Interviewer: The target is a GIY-YIG nuclease family protein from Pseudomonas.

Target sequence: MDVPDCAAIAARLRVLADLVESSDVDDVGQFSISFEAVRAERPAAWLKEIKAWGVADYRYLYQFSISSDHSSRLRTAFFEAKEAKVGDRAYCRLNALPDGDTDSTALYVGGTQELSKRLTGHLGYGYGRTYAMHLSHWLPELEGKLELQVWRYKSDVAPATIQAIEDGLWAIRKPLLGRQGAR

Starting binder: MKVTLTLDEFYRMTDLMKAEFGDDFDESLKSTNPPDPDNENETQMEFKEDADPEILEKIEEILAKR

Here is the predicted structure of the unmutated complex.
């Protein structure tokens, strides 16, 4: 019985690691929106600002974050909305809590080439039957903010390299919601 | 017709199709449902049996040129 050539496999992983380490971020965006603004209506001005920054033909990695004070309540509210299929939405995965940690400030980590559209979906104002957070359908009446950090990469960074960065960011940040490495 | 697309492909497809066909594109859709819960970055468009052939032809044309 042949075994996998682990030396050759490891060599491929080392090349990928070098590419990850040497990749440059073109720009970083930082955006904030209140829970109330998300609940009230589609935040057109906020999304327009992001669309203007999120120019075509780039790849974007992004992280939604919340105060650690809100993690438990948001986790419970999302669980209930997903179980009840609130708004007939395709809710993304609710992740298990990490060992030794009970709260996380990272809410969602993802990647996209269509930033404004993908974020519209996460806010709950996009297509209902695409996997996303769909926040406006369940976000509880709390005072607080969503923080959004976005890393913009030029298209000359290979897709496999960007995916490895997204997967690594996901594993490090341990977000409450969403699967690792949605490809 | 059923077409499985990444979310990025889906956003681009719907933009192009709405620009050319407007509401007729939306009326041609039977459903947009993700086919696999283990892959949250994909969705599937399904079109009605009586969907406008011109719309279906354009979709195939866009897919062939990616």
């Amino acid at each position: 019985m042949d075994v996998p050539d682990c030396a050759a496999i490891a060599a491929r992983l080392r090349v990928l690691a070098d590419l990850v380490e040497s990749s440059d971020v073109d720009d970083v965006g930082q955006f904030s929106i209140s829970f109330e603004a998300v609940r009230a209506e589609r935040p057109a001005a906020w999304l327009k600002e992001i669309k203007a920054w999120g120019v075509a033909d780039y790849r974007y990695l992004y992280q939604f974050s919340i105060s650690s004070d809100h993690s438990s309540r948001l986790r419970t509210a999302f669980f209930e909305a997903k179980e009840a299929k609130v708004g007939d939405r395709a809710y993304c995965r609710l992740n298990a809590l990490p060992d030794g940690d009970t709260d996380s400030t990272a809410l969602y980590v993802g990647g996209t080439q269509e930033l404004s559209k993908r974020l519209t979906g996460h806010l709950g104002y996009g297509y209902g039957r695409t996997y996303a957070m769909h926040l406006s359908h369940w976000l509880p009446e709390l005072e607080g903010k969503l923080e959004l950090q976005v890393w913009r990469y030029k298209s000359d960074v290979a897709p496999a390299t960007i995916q490895a960065i997204e997967d690594g960011l996901w594993a490090i940040r341990k977000p409450l919601l969403g699967r690792q490495g949605a490809r | 017709m059923k077409v499985t697309l990444t979310l990025d492909e889906f956003y681009r497809m719907t933009d192009l199709m709405k620009a050319e066909f407007g509401d007729d594109f939306d009326e041609s859709l039977k459903s947009t449902n993700p086919p696999d819960p283990d892959n949250e970055n994909e969705t599937q468009m399904e079109f009605k049996e009586d969907a406008d052939p011109e719309i279906l032809e354009k979709i195939e044309e866009i897919l062939a040129k990616r």

Designer: The structures are modeled, so every effect on binding is a prediction, not a measurement.

Interviewer: Before I order the binder substitutions T32I and N39D, do they hurt binding?

Designer: No, they are predicted to help. On the binder's second strand, T32 only grazes the target's R129, whereas I32 packs against its Y127, plausibly because a larger hydrophobic side chain suits that ring. Loop residue 39 still skims the target's Y131 and now also A182. Neither substitution is tested alone, and both enter the working design.

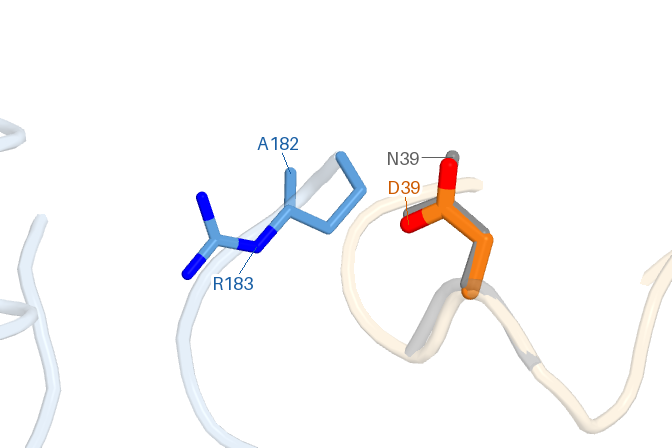
N39D near the target's A182 and R183, with the old side chain gray, the new one orange and target residues blue. Dashes in these pictures mark polar contacts in a single prediction; a bond that most other predictions lack is treated as absent in the text.

Interviewer: Can I order T14F with N33Q without worrying about losing binding?

Designer: No, predicted binding drops sharply. In the starting model, T14 on the first helix hydrogen-bonds to the target's Y127, and N33 on the second strand to its R129. Phenylalanine lacks the hydroxyl, and glutamine may overreach. The variant has no reliable pose, so these are inferences. We keep neither.

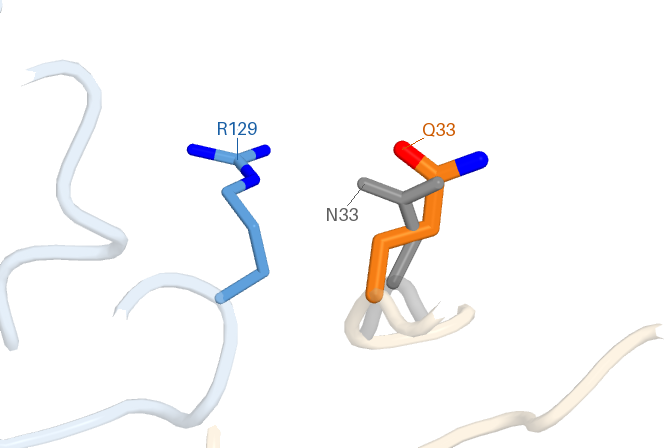
N33Q beside the target's R129, overlaid on the earlier pose.

Interviewer: Should a variant with D15K, D36S, D39E and E40Q bind worse than the working design?

Designer: Yes, far worse in the prediction, with no convincing placement. D15 on the first helix forms a salt bridge with the target's K117, which lysine would likely repel. Loop residues 36 and 39 make only slight contact, but E40 lies against the target's C92, Y131 and R179 and hydrogen-bonds to the backbone of R93 and R179. Neutral glutamine may serve less well there.

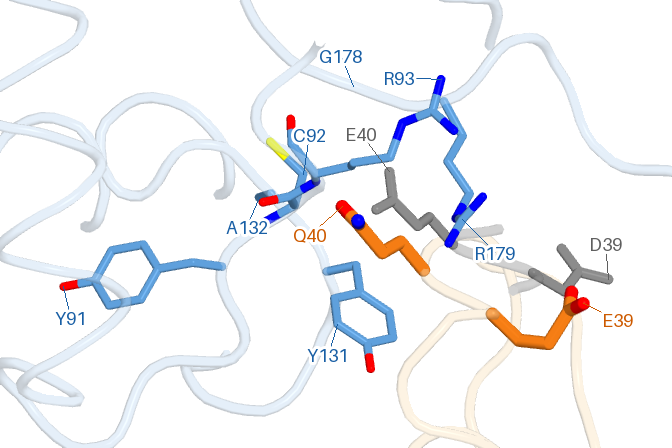
E40Q and D39E on the earlier pose, near the target's C92, R93, Y131 and R179.

Interviewer: Is binding lower or higher after M13I and D36N?

Designer: Higher, the model predicts, so both join the working design. Residue 13 on the first helix has no lasting target contact either way, and residue 36 still just brushes the target's Y131. Elsewhere, binder T43 gains a hydrogen bond to the target's R129 backbone, while binder R12 loses contact with Q113. The contacts don't clearly explain the gain.

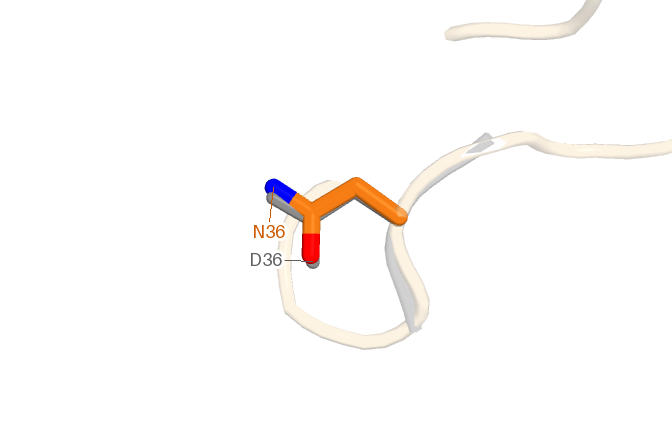
D36N, with no target residue close enough to draw.

Interviewer: Before L7Y, D15E, N33E and D39F go on the order sheet, do they hurt binding?

Designer: Yes, predicted binding suffers badly, and no dependable pose emerges. L7 on the first helix nestles against the target's R118 and T130, where tyrosine may be too bulky. D15E lengthens the salt-bridging side chain, N33E replaces the amide bonded to the target's R129, and D39F puts a ring at the interface's edge. Any could contribute.

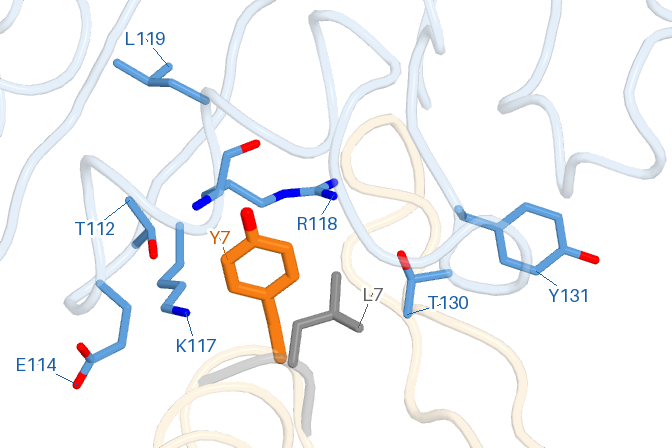
L7Y overlaid on the earlier pose, near the target's R118, T130 and Y131.

Interviewer: Can I safely order D8L, F10Q, Y11I and K18A together?

Designer: No, binding likely falls steeply, and the model cannot place the binder confidently. All four sit on the first helix. D8 hydrogen-bonds to the target's T112 and Q113 backbone, and K18 at this point to Y127; leucine and alanine side chains cannot. F10 packs against the target's Y127 and T130, and Y11 against E114, K117 and R118, so losing both rings probably costs packing too.

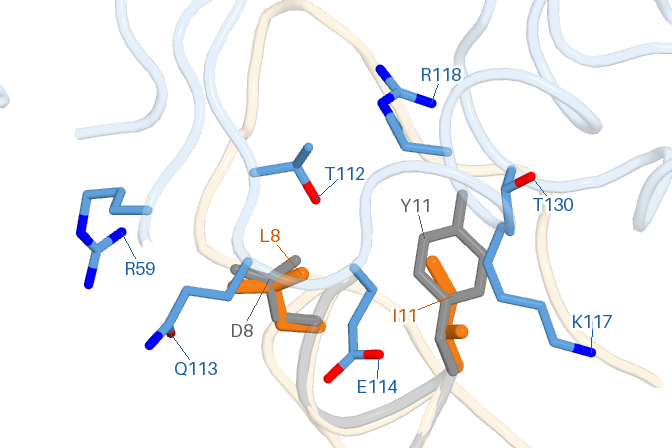
Y11I and D8L on the earlier pose, beside the target's T112, Q113, E114, K117 and R118.

Interviewer: Should the Y11V, D15T, P37G and E40R variant bind worse than the working design?

Designer: Yes, it is predicted to be much worse, with no trustworthy pose. Valine covers less surface than Y11, and threonine forfeits the salt bridge to the target's K117. P37's backbone hydrogen-bonds to the target's R179, and glycine may loosen that loop. E40R brings positive charge toward the same arginine.

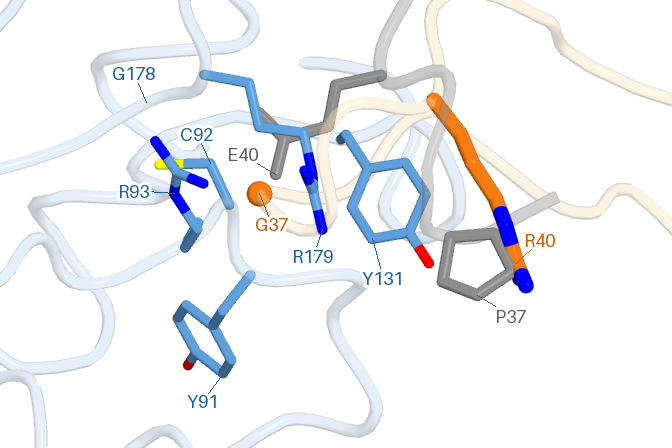
E40R and P37G overlaid on the earlier pose, near the target's R93, Y131 and R179.

Interviewer: Is binding lower or higher with D8E, Y11L, N33H and P34F?

Designer: Much lower, by prediction, and the pose is unresolved. D8E keeps the charge but may overshoot the target's T112. Y11L removes a ring, and N33H changes the group bonded to the target's R129. Loop residue P34 fits against the target's A90, R129 and Y131, where phenylalanine could crowd.

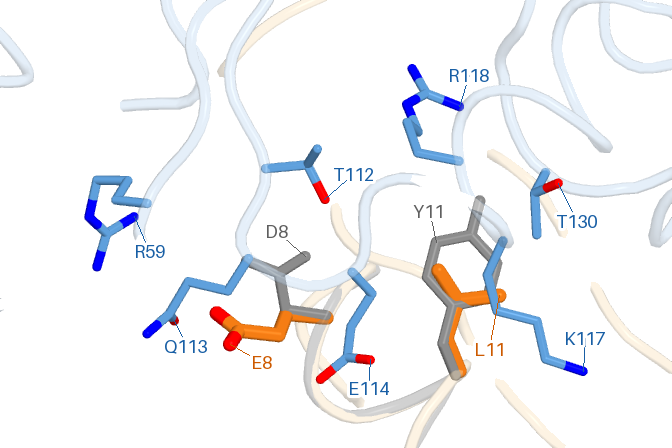
D8E and Y11L on the earlier pose, beside the target's T112, E114 and R118.

Interviewer: Before I order L7Y with P37I, does that pair hurt binding?

Designer: Yes, severely in the model, which finds no firm placement. Tyrosine again may overfill the space by the target's R118 and T130. Isoleucine removes proline's constraint on the loop that meets R179. This trial cannot separate the two.

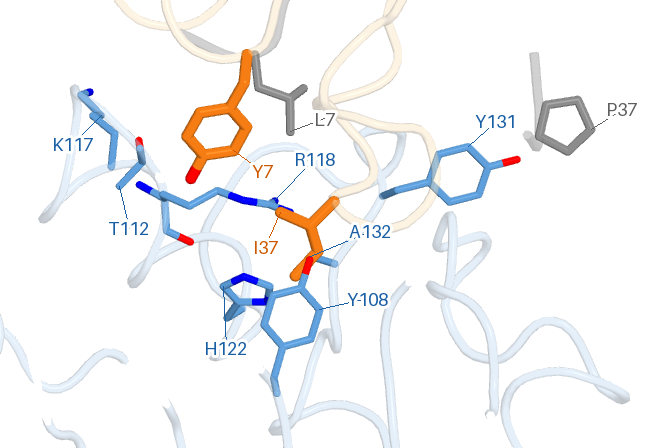
P37I and L7Y overlaid on the earlier pose, with the target's R118, H122 and Y131.

Interviewer: Can I order L7Q, D8E, E40N and N41M without losing binding?

Designer: No, expect a large loss, again without a credible pose. Glutamine makes a hydrophobic contact polar, and glutamate may misalign D8's hydrogen bonds. In the loop, E40N gives up length and charge, while N41M changes the residue resting on the target's A182.

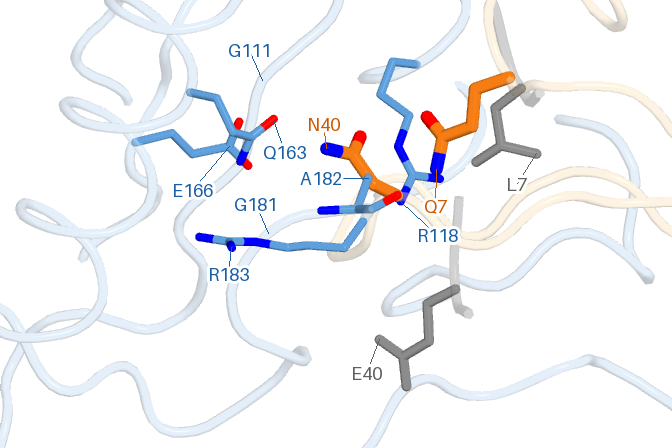
E40N and L7Q on the earlier pose, with the target's R118, A182 and R183.

Interviewer: Should F10M, K18R, P37A and E40Y together bind worse than the working design?

Designer: Yes, the prediction is far worse, and the placement is uncertain. Methionine lacks F10's flat face against the target's Y127, and arginine alters K18's hydrogen-bonding group. Alanine may relax the loop, while tyrosine probably cannot reproduce E40's hold on the target's backbone.

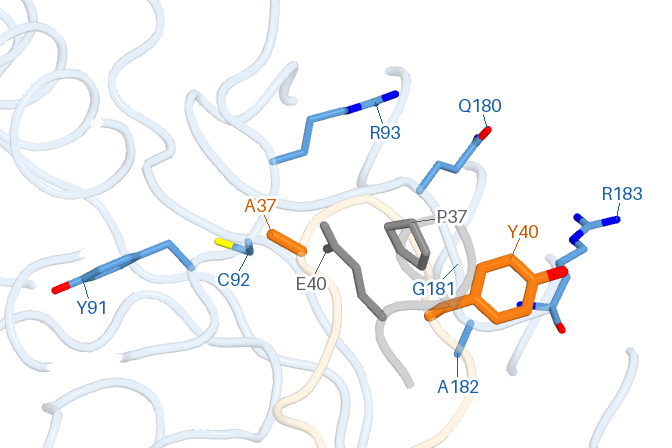
E40Y and P37A overlaid on the earlier pose, near the target's C92, R93 and A182.

Interviewer: Is binding lower or higher after D24A, T43V, Q44E and E57Q?

Designer: Higher in the prediction, and the working design takes all four. On the third strand, V43 keeps threonine's branched shape and its packing on the target's T130, but loses the hydrogen bond to R129's backbone. Its neighbor 44 and helix residues 24 and 57 make no consistent target contact. The binder's backbone hydrogen bond to the target's R179 shifts from P37 to D38. The source of the gain is unclear.

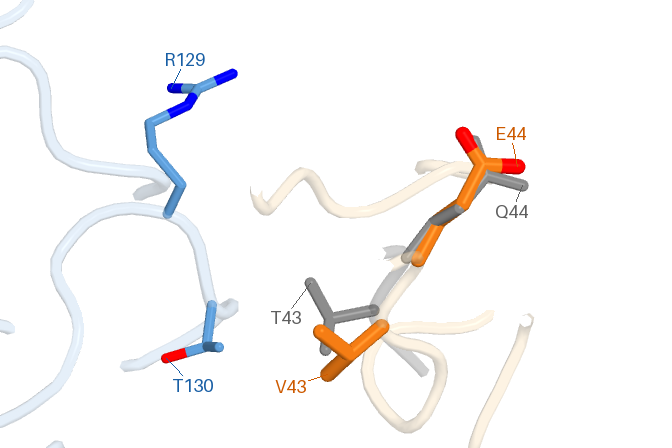
T43V and Q44E near the target's R129 and T130.

Interviewer: Before I order K18R, N33F, N36D and E40D, do they hurt binding?

Designer: Yes, predicted binding falls a long way, with no settled pose. K18 and N36 now have only glancing contacts, and N36D restores the starting residue. Likelier causes are N33F, which removes the hydrogen bond to the target's R129, and E40D, which may be too short to reach the R93 and R179 backbone.

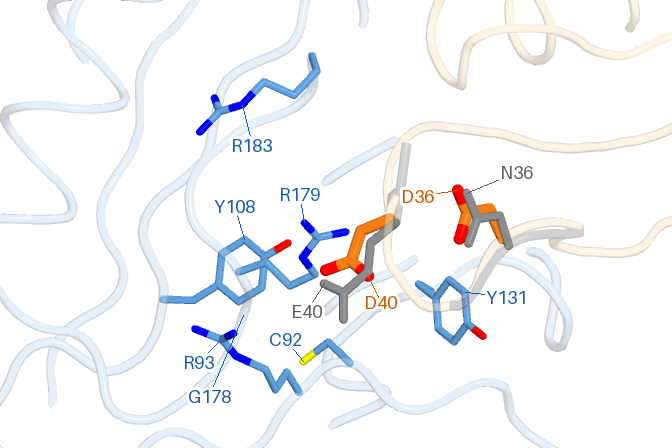
E40D and N36D with the target's C92, R93, Y131 and R179.

Interviewer: Can I order R12N and P37L without worrying about binding?

Designer: No, binding is expected to drop heavily. R12 on the first helix packs against the target's E114 and forms a salt bridge with it; short, neutral N12 hardly reaches it. P37 now only brushes the target's Y131 and R179, while L37 makes a backbone hydrogen bond to Y131. That bond apparently cannot offset the lost charge pair, the lost proline, or both.

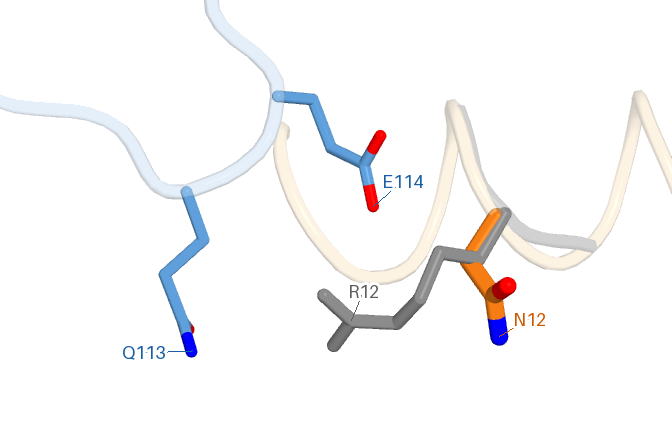
R12N beside the target's Q113 and E114.

Interviewer: Should the D15E, K18R, P34L and E40D variant bind worse than the working design?

Designer: Yes, far worse as modeled, with no reliable placement. Both acid swaps preserve charge but change reach, toward the target's K117 and R179 respectively. Leucine may disturb P34's fit against the target's A90, R129 and Y131, while K18R changes a marginal contact.

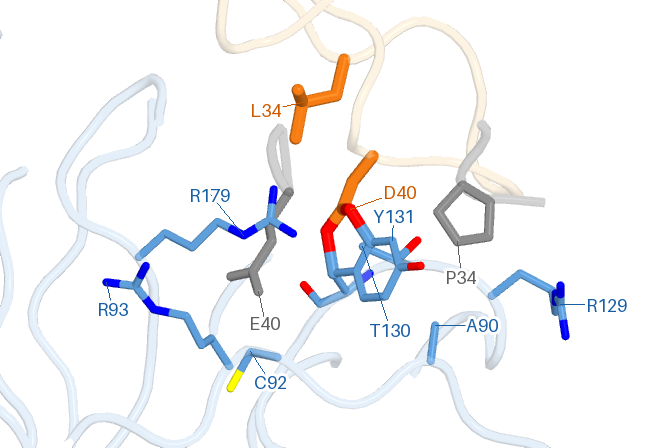
E40D and P34L among the target's A90, C92, R129, Y131 and R179.

Interviewer: Is binding lower or higher after L7F and D15E?

Designer: Much lower, the model predicts. F7 keeps leucine's contacts with the target's R118 and T130 and adds Y131, but binder D8 stops packing on E114. E15 loses the salt bridge to the target's K117 and sits near the negative E114. That suggests repulsion, though the larger ring may share the blame.

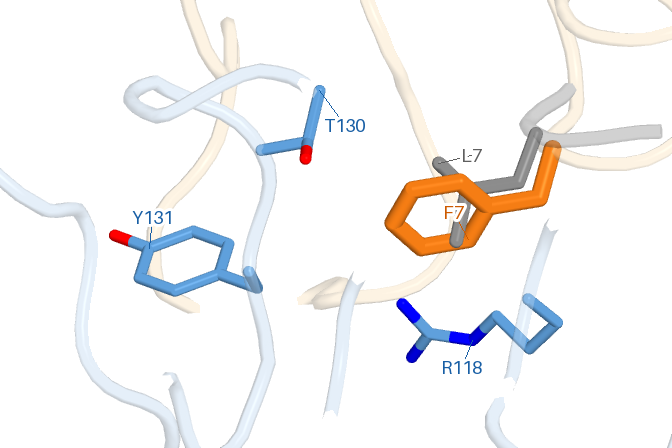
L7F against the target's R118, T130 and Y131.

Interviewer: Which design comes out best overall?

Designer: The one carrying M13I, D24A, T32I, D36N, N39D, T43V, Q44E and E57Q. It has a confidently modeled interface and is predicted to bind far better than the start.

Final binder: MKVTLTLDEFYRITDLMKAEFGDAFDESLKSINPPNPDDENEVEMEFKEDADPEILQKIEEILAKR

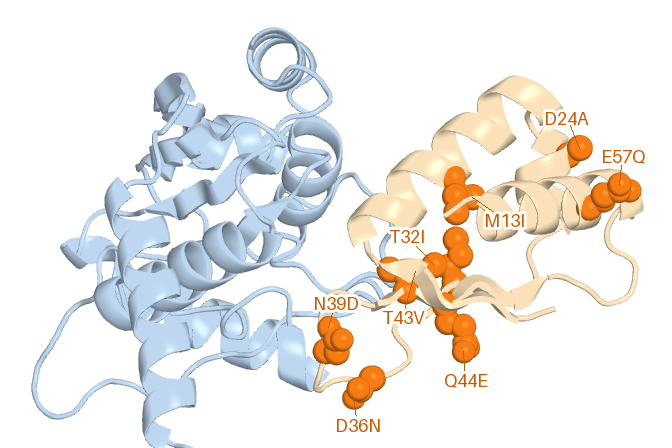
The final complex, with the target pale blue, the binder pale orange and side chains that differ from the start as orange spheres.

Interviewer: What does this target want from a binder?

Designer: Every trial combines substitutions, so single-position preferences are inferred. On the binder's first helix, the predictions favor leucine at 7 against the target's R118 and T130, and rings at 10 and 11 against Y127 and the E114, K117 and R118 patch. They favor short acids at 8 and 15, for the target's T112 and K117, and arginine at 12 for E114.

On the strands, the favored design has branched hydrophobic residues at 32 and 43, against the target's Y127 and T130, and asparagine at 33 for R129. In the loop, it keeps prolines at 34 and 37, N41 against the target's A182, D38 paired with R179, and glutamate at 40 bonded to the R93 and R179 backbone.

The predictions argue against rings at 7, replacing those prolines, removing or reversing the interface charges, and treating aspartate and glutamate as interchangeable at 8, 15 or 40. They favor preserving that core while varying its edges.